Mutating a helical minibinder against FliW

The starting design was a 90-residue minibinder that laid its first and third helices against the bacterial flagellar assembly factor FliW.

Target sequence: MMTSNAIETTRFGSVEFDVQDVVSFRGGLLGFPDAERFIVLQHKEGSPFCWLQSVQLGDLAFLVIDPAHYVPTYAPEMPSEVASELELSEDSARLVYTIVTIPKGDPEGMTLNLAGPLLVNLDNRMAKQVVVEDHRYPIRYKVFEESKQGQPAA

Starting binder: MSEFERLMRIFRSVYGLMAKKYSKKTRRRLRRNEKKYEKAFEKEAKKYFKQDPKADLEEAIIDLIGAIIQYFREEEEEEDEEEEEEEEEQ

Structure prediction before any mutation:
């Protein structure tokens, strides 16, 4: 039976997708509460960057990356109510993404939103943007700025 | 300055900034190999603008950052292999 759909997108043109690959964000994303259904598109084959493309709004997509590429010690405490909401257990397969902002014409100002990670339960494709209140994990974590407090190993 | 030339200047700046996040040993290797990776990226960037002459800088910047992340991953893997060899020899 037909299990795929298509959406016209601003960035990628017509994108066909399998409904089984749709990730459902409980309550949408911060600032976009009605945008709940997304697919994950690799930016390019082999790229660490992905696009979280709305299947409801073709002009809505977020650049995302696994924060471990820049903050290998990233380990925010996740509220227990989020785990219950996503039906996560200790054996659940999961992904963590962070939204990437690259200022126009200034890639040196690239930031990750470490305060609002996207937690995905891969077993059921339920997801949520989690609010993390931890001063180590700012909304605008500048990836390329020389960090005196976040010094890499010496 | 063309968009291509601007992209290559940005590559060098971002490469240097990202390298500072690594250990002194890894950082030395990354800086030693910078021209090699710059030339490899230049080759891909030329193909990019040839395939899409109207491409904006945003997508090229995403590709640039992604390429640097992968080059650094390759150097990190080589360093790990060298450390394993040194441990086996001791």
């Amino acid at each position: 039976m037909m299990t795929s759909n298509a959406i016209e997108t601003t960035r990628f043109g017509s994108v066909e997708f399998d409904v089984q690959d749709v990730v459902s964000f409980r309550g949408g994303l911060l600032g976009f509460p009605d945008a709940e259904r997304f697919i994950v598109l690799q930016h390019k084959e082999g790229s660490p960057f992905c696009w979280l493309q709305s299947v409801q709004l073709g002009d809505l997509a977020f650049l995302v990356i696994d924060p471990a590429h820049y903050v290998p010690t990233y380990a925010p405490e996740m509220p227990s109510e989020v785990a219950s909401e996503l039906e996560l257990s200790e054996d659940s397969a999961r992904l963590v993404y962070t939204i990437v902002t690259i200022p126009k014409g200034d890639p040196e100002g690239m930031t990750l939103n470490l305060a609002g990670p996207l937690l995905v339960n891969l077993d059921n494709r339920m997801a949520k943007q989690v609010v993390v209140e931890d001063h180590r994990y700012p909304i605008r974590y500048k990836v390329f700025e020389e960090s005196k407090q976040g010094q890499p190993a010496a | 300055m063309s968009e291509f030339e601007r992209l290559m200047r940005i590559f060098r700046s971002v490469y240097g900034l990202m390298a500072k996040k690594y250990s002194k040993k890894t950082r030395r290797r990354l800086r030693r190999n910078e021209k090699k990776y710059e030339k490899a990226f230049e080759k891909e960037a030329k193909k990019y603008f040839k395939q899409d002459p109207k491409a904006d800088l945003e997508e090229a910047i995403i590709d640039l950052i992604g390429a640097i992340i992968q080059y650094f991953r390759e150097e990190e893997e080589e360093e790990d292999e060298e450390e394993e060899e040194e441990e086996e020899e001791q």

From helix 3, binder Ile62, Ile65 and Ile69 covered a largely hydrophobic patch around target Phe49, while binder Asp63, Gln70 and Arg73 made polar contacts. Helix 1 lay across target Pro107, Glu108 and Phe144. All structures and effects here were computed, and none was confirmed by experiment. Each variant was compared with the parent sequence, meaning the best design up to that point.

In silico, p.Asp63Glu + p.Gln70Ala lowered affinity for the target. Binder Asp63 had hydrogen-bonded to target His43 and formed a salt bridge with Lys44, and binder Gln70 had bonded to the backbone of target Gly46. Glutamate lengthens the acid and alanine cannot make that side-chain bond, but the variant could not be placed reliably, and neither mutation could be blamed individually.

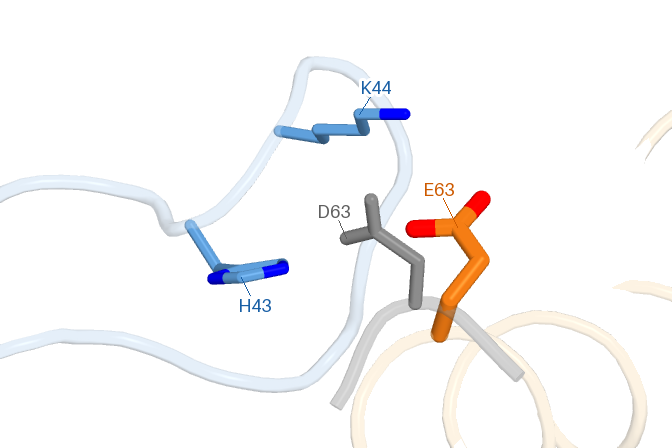
The p.Asp63Glu site beside target His43 and Lys44, with the old side chain gray, the new one orange and target residues blue. Each close-up shows one of several predicted models, with close polar atoms joined by dashes; a bond that most other predictions lack is treated as absent in the text.

As for p.Gln70Asn alone, the binder was predicted to bind better, and this became the parent sequence. Asparagine kept the hydrogen bond to the backbone of target Gly46. An amide shorter by one methylene may make that bond with less flexibility to give up, although the contact itself showed no gain.

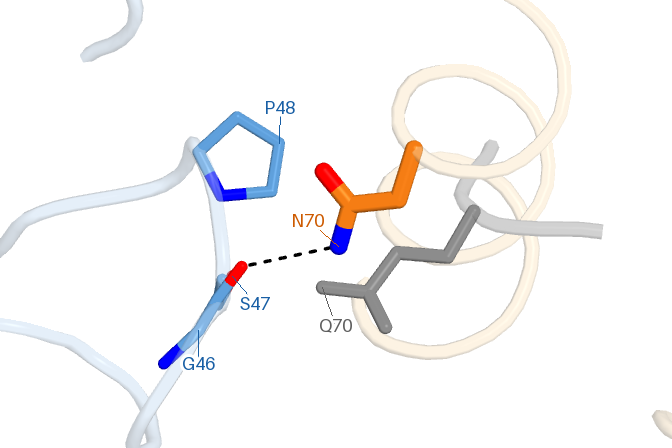
The p.Gln70Asn site with target Gly46, Ser47 and Pro48.

Once p.Ile10Met + p.Ile65Leu was introduced, the modelled interaction strengthened greatly, and both mutations were carried forward. In the parent sequence, binder Ile10 had no stable contact, whereas methionine reached target Gly105 and Pro107. Binder Leu65 retained isoleucine's contacts with target Phe49 and Met110 and added Ile102, Pro107 and Phe144. Binder Ile61 also met target Gly105. Leucine branches farther from the backbone and probably filled this hydrophobic site better, though the two mutations shared the credit.

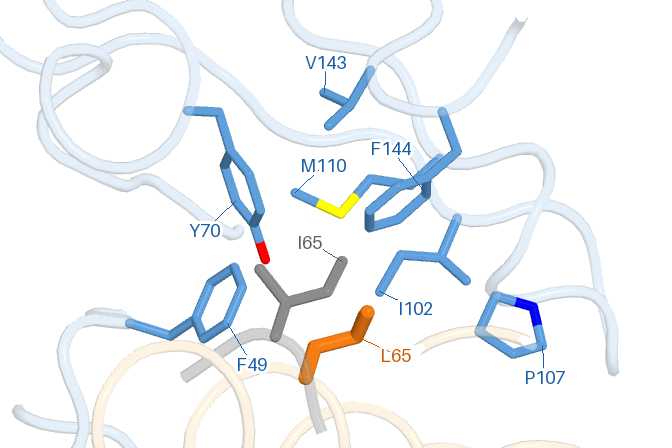
The p.Ile65Leu site among target Phe49, Ile102, Pro107, Met110 and Phe144.

The pair p.Val14Ala + p.Leu17Ala reduced predicted affinity. In helix 1, Val14 had rested against target Pro107 and Phe144, and Leu17 against target Glu108 and Phe144. Ala14 kept only Phe144, and Ala17 had no lasting partner. The hydrogen bond from binder Ser13 to target Glu108 also went. Despite new contacts elsewhere, the small methyl groups presumably left this surface poorly covered.

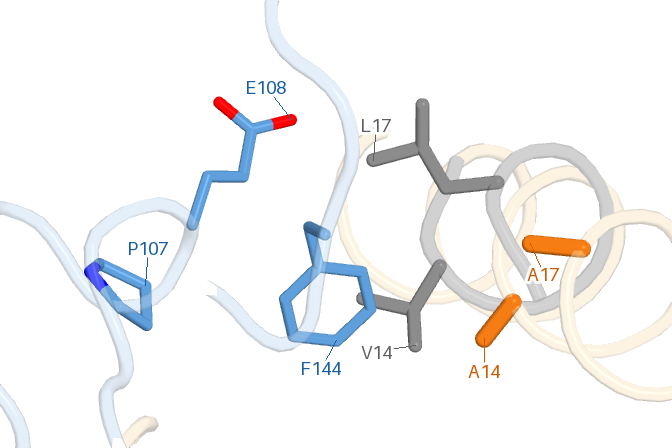
The p.Val14Ala and p.Leu17Ala sites with target Pro107, Glu108 and Phe144.

With p.Val14His, the binder ended up binding worse in the prediction. Histidine looked well connected, hydrogen-bonding to target Tyr70 and the Val143 backbone while still touching Phe144. However, it gave up valine's contact with target Pro107, and binder Ser13 and Leu17 both lost target Glu108. The larger, polar ring apparently disturbed more than its new bonds repaid.

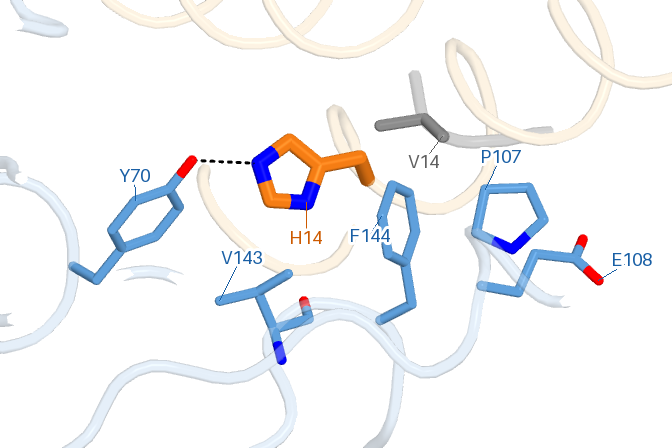
The p.Val14His site with target Tyr70, Pro107, Glu108, Val143 and Phe144.

After p.Tyr22Phe was introduced, the computed interaction weakened sharply. This binder loop residue had no persistent target contact as either tyrosine or phenylalanine, so the interface offered no explanation. The missing hydroxyl might have mattered to the binder's own structure, but that is conjecture.

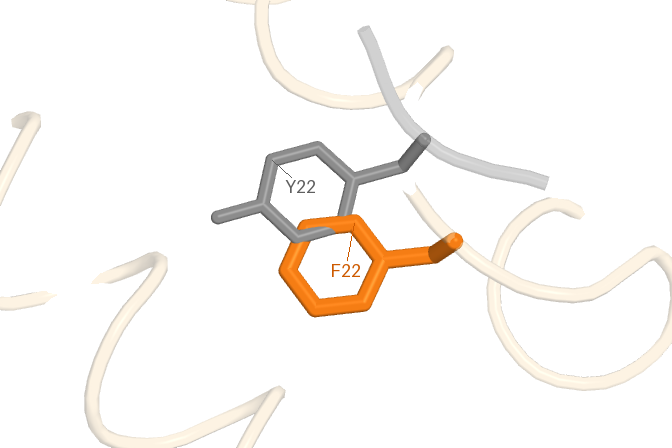
The p.Tyr22Phe site, with no target residue near enough to be drawn.

In silico, p.Leu17Phe + p.Leu65Ile lowered affinity substantially. Binder Phe17 met target Tyr70 in place of Glu108 and Phe144. Restoring isoleucine at binder position 65 kept target Phe49, Met110 and Phe144 but surrendered Ile102 and Pro107. The whole pose shifted, and binder Ser13 lost its bond to target Glu108. The bulky ring, the altered branching or both could have been responsible.

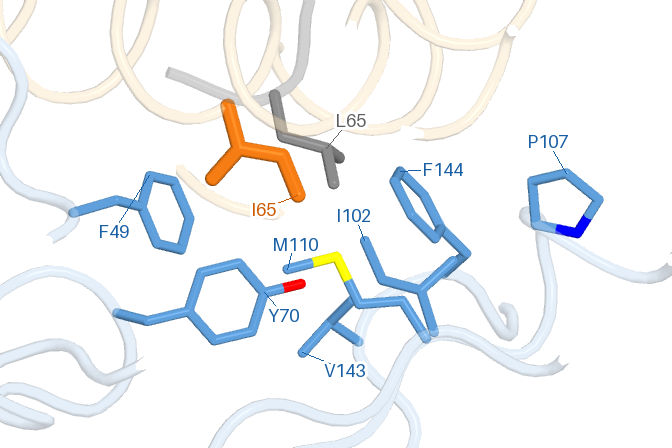
The p.Leu65Ile site among target Phe49, Ile102, Pro107, Met110 and Phe144.

As for p.Met10Gln + p.Val14His, predicted binding came out much worse. Binder Gln10 stayed on target Pro107 but left Gly105, and binder His14 kept valine's partners while adding target Glu108. Elsewhere, binder Leu65 lost target Ile102, and binder Arg73 lost its bond to target His69. Placing polar groups against proline and phenylalanine was plausibly costly, though glutamine's own effect was not isolated.

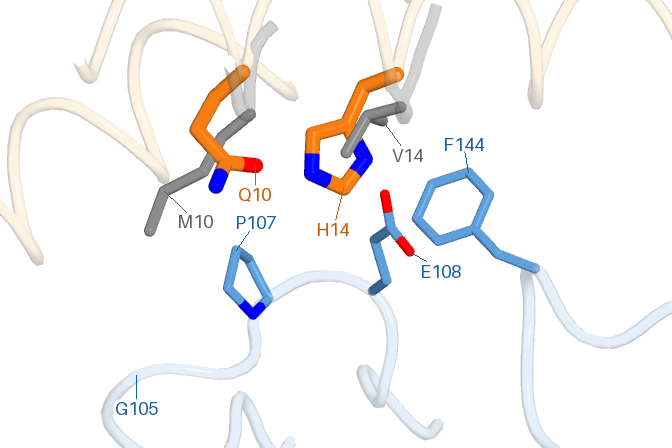
The p.Met10Gln and p.Val14His sites with target Gly105, Pro107, Glu108 and Phe144.

Once p.Leu65Met was in place, the modelled interaction became far weaker. Methionine still touched target Phe49, Met110 and Phe144, but picked up Tyr70 at the expense of Ile102 and Pro107. Binder Ile61 also lost target Gly105. Since both side chains are hydrophobic and similar in size, this single mutation suggested that leucine's forked shape was what suited the site.

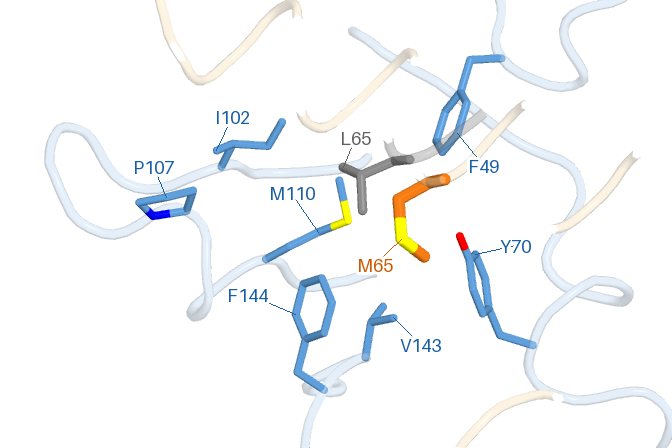
The p.Leu65Met site with target Phe49, Tyr70, Ile102, Pro107, Met110 and Phe144.

The combination p.Arg6Phe + p.Leu65Phe caused a large drop in computed affinity. Binder Arg6 had only grazed target Gly105, and its replacement settled against Pro107. Binder Phe65, however, held only target Phe49 and Met110, while binder Met10 and Ile61 lost target Gly105 and binder Val14 lost target Pro107. A rigid ring may have fitted leucine's site poorly, although the mutation at position 6 could also have contributed.

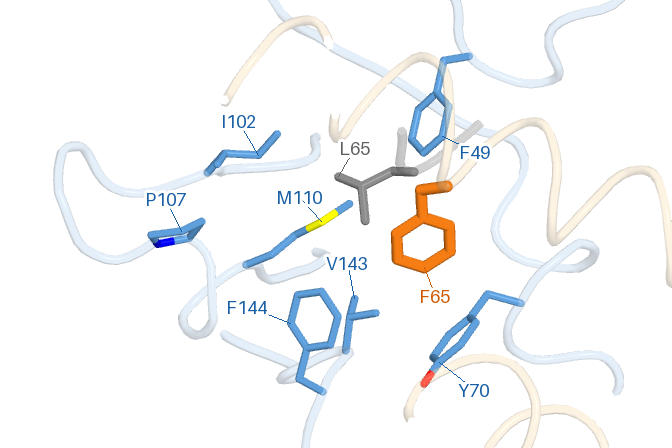
The p.Leu65Phe site among target Phe49, Ile102, Pro107, Met110 and Phe144.

With p.Ile61Leu + p.Leu65Gln, the binder was expected to bind far worse. Binder Ile61 had lain against target Gly105 and Pro107, beside Leu65 in its hydrophobic site. No trustworthy pose emerged, so the new contacts were unknown. Burying a glutamine amide among nonpolar groups would be unfavorable, but that effect could not be separated from the change at position 61.

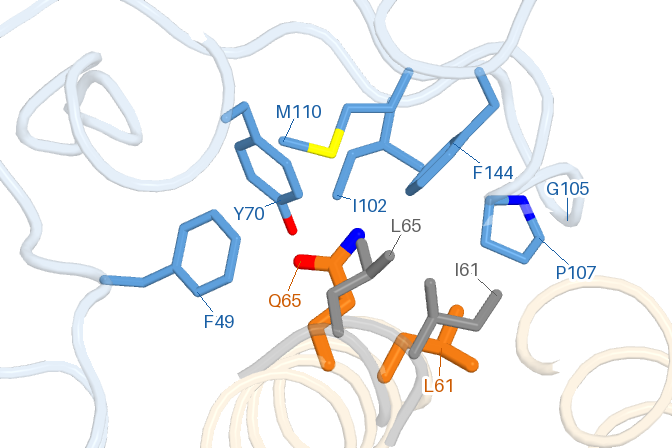
The p.Ile61Leu + p.Leu65Gln variant laid onto the parent's pose, with target Phe49, Ile102, Gly105, Pro107 and Met110.

When p.Lys21Leu was introduced, the predicted interaction weakened. In the parent sequence, binder Lys21 had hydrogen-bonded to the backbone of target Val143. Leucine has no side-chain donor and merely brushed target Tyr70, and binder Leu65 also slipped off target Pro107. This end of helix 1 seemed better served by a long polar side chain.

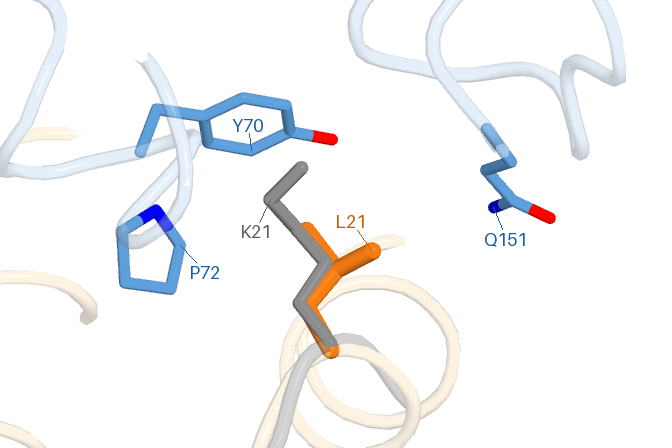
The p.Lys21Leu site, with the old binder laid onto the new pose, near target Tyr70, Pro72 and Gln151.

In silico, p.Met10Leu raised affinity, and the variant became the parent sequence. Binder Leu10 kept methionine's contact with target Pro107 but no longer reached Gly105, so the contacts did not account for the gain. Leucine is less flexible and sits well in helices, which may have made it a steadier partner for the proline ring.

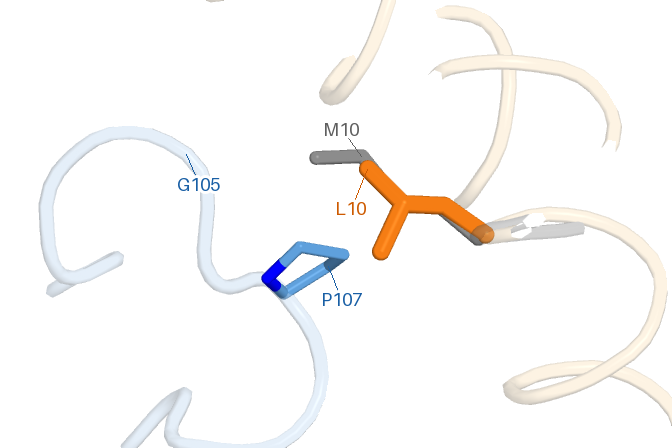
The p.Met10Leu site with target Gly105 and Pro107.

As for p.Val14His on this new parent, the binder ended up with much worse predicted binding. Histidine again traded target Pro107 for Tyr70 while keeping Phe144, now without hydrogen bonds of its own. Binder Ser13 and Leu17 lost target Glu108, and binder Met18 lost target Phe144. Compact, nonpolar valine again appeared to let its neighbors seat better.

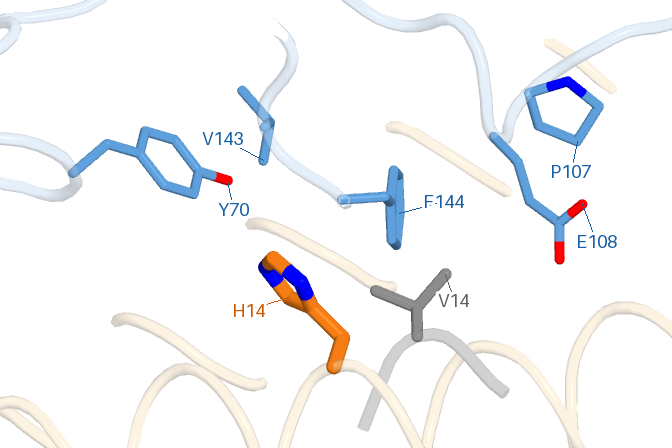
The p.Val14His site in the Leu10 binder, with target Tyr70, Pro107, Glu108, Val143 and Phe144.

Once p.Tyr22Phe + p.Glu59Asp was introduced, the modelled interaction weakened greatly. Binder Glu59 had made only glancing contact with target His43. Aspartate formed a salt bridge with target Arg11, lay against His43 and bonded to it through its own backbone. Binder position 22 still had no steady partner. Because p.Tyr22Phe alone had been damaging earlier, it may have caused this loss too, leaving aspartate's value unresolved.

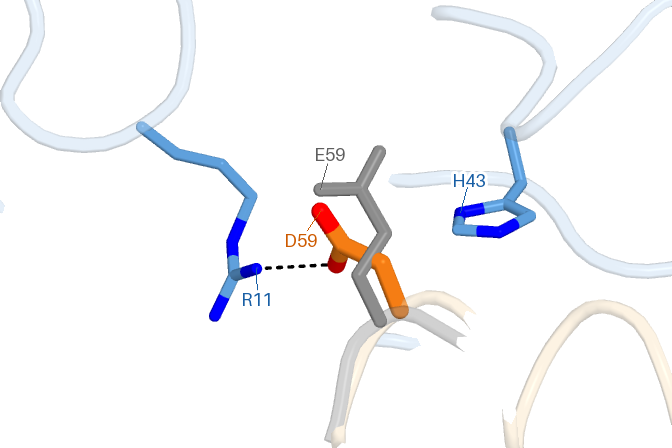
The p.Glu59Asp site with target Arg11 and His43.

The pair p.Ser13Lys + p.Val14His lowered predicted affinity steeply. Binder Lys13 formed no salt bridge with serine's former partner, target Glu108, and instead lay against target Phe144 and bonded to its backbone. Binder His14 again left target Pro107 for Tyr70, and binder Leu17 and Met18 lost target Glu108 and Phe144, respectively. A new salt bridge from binder Lys20 to target Glu146 did not compensate. Histidine alone had done comparable harm, so lysine's share was uncertain.

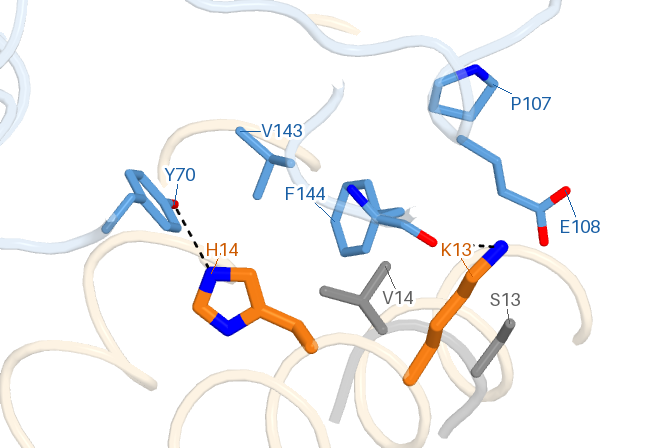
The p.Ser13Lys and p.Val14His sites with target Tyr70, Pro107, Glu108, Val143 and Phe144.

The best design overall differed from the start by p.Ile10Leu + p.Ile65Leu + p.Gln70Asn. Its interface was modelled with confidence, and it was predicted to bind far better than the starting design.

Final binder: MSEFERLMRLFRSVYGLMAKKYSKKTRRRLRRNEKKYEKAFEKEAKKYFKQDPKADLEEAIIDLLGAIINYFREEEEEEDEEEEEEEEEQ

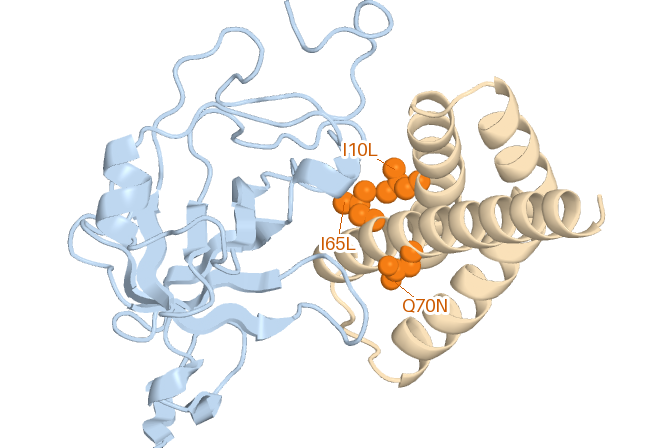
The final complex, with the target pale blue, the binder pale orange and the side chains that differ from the start as orange spheres.

Taken together, the predictions favored well-fitted aliphatic side chains at the center of the interface. Leucine was preferred at binder position 65, spanning target Phe49, Ile102, Pro107, Met110 and Phe144, with binder Ile61, Ile62 and Ile69 around it, though the last two were never varied. In helix 1, they favored Leu10 on target Pro107, a compact Val14 between target Pro107 and Phe144, and Leu17 against target Glu108 and Phe144.

At the rim, the favored design used polar side chains: binder Asn70 and Lys21 for the target backbone at Gly46 and Val143, binder Ser13 for target Glu108, and binder Asp63 for target His43 and Lys44. The predictions argued against histidine at binder position 14, methionine at 65, leucine at 21, phenylalanine at 22 and paired alanines at 14 and 17. Aromatic or polar residues at 65 also fared badly, though only in combinations. New contacts generally brought no predicted benefit when they came at the cost of the fit around target Pro107 and Glu108.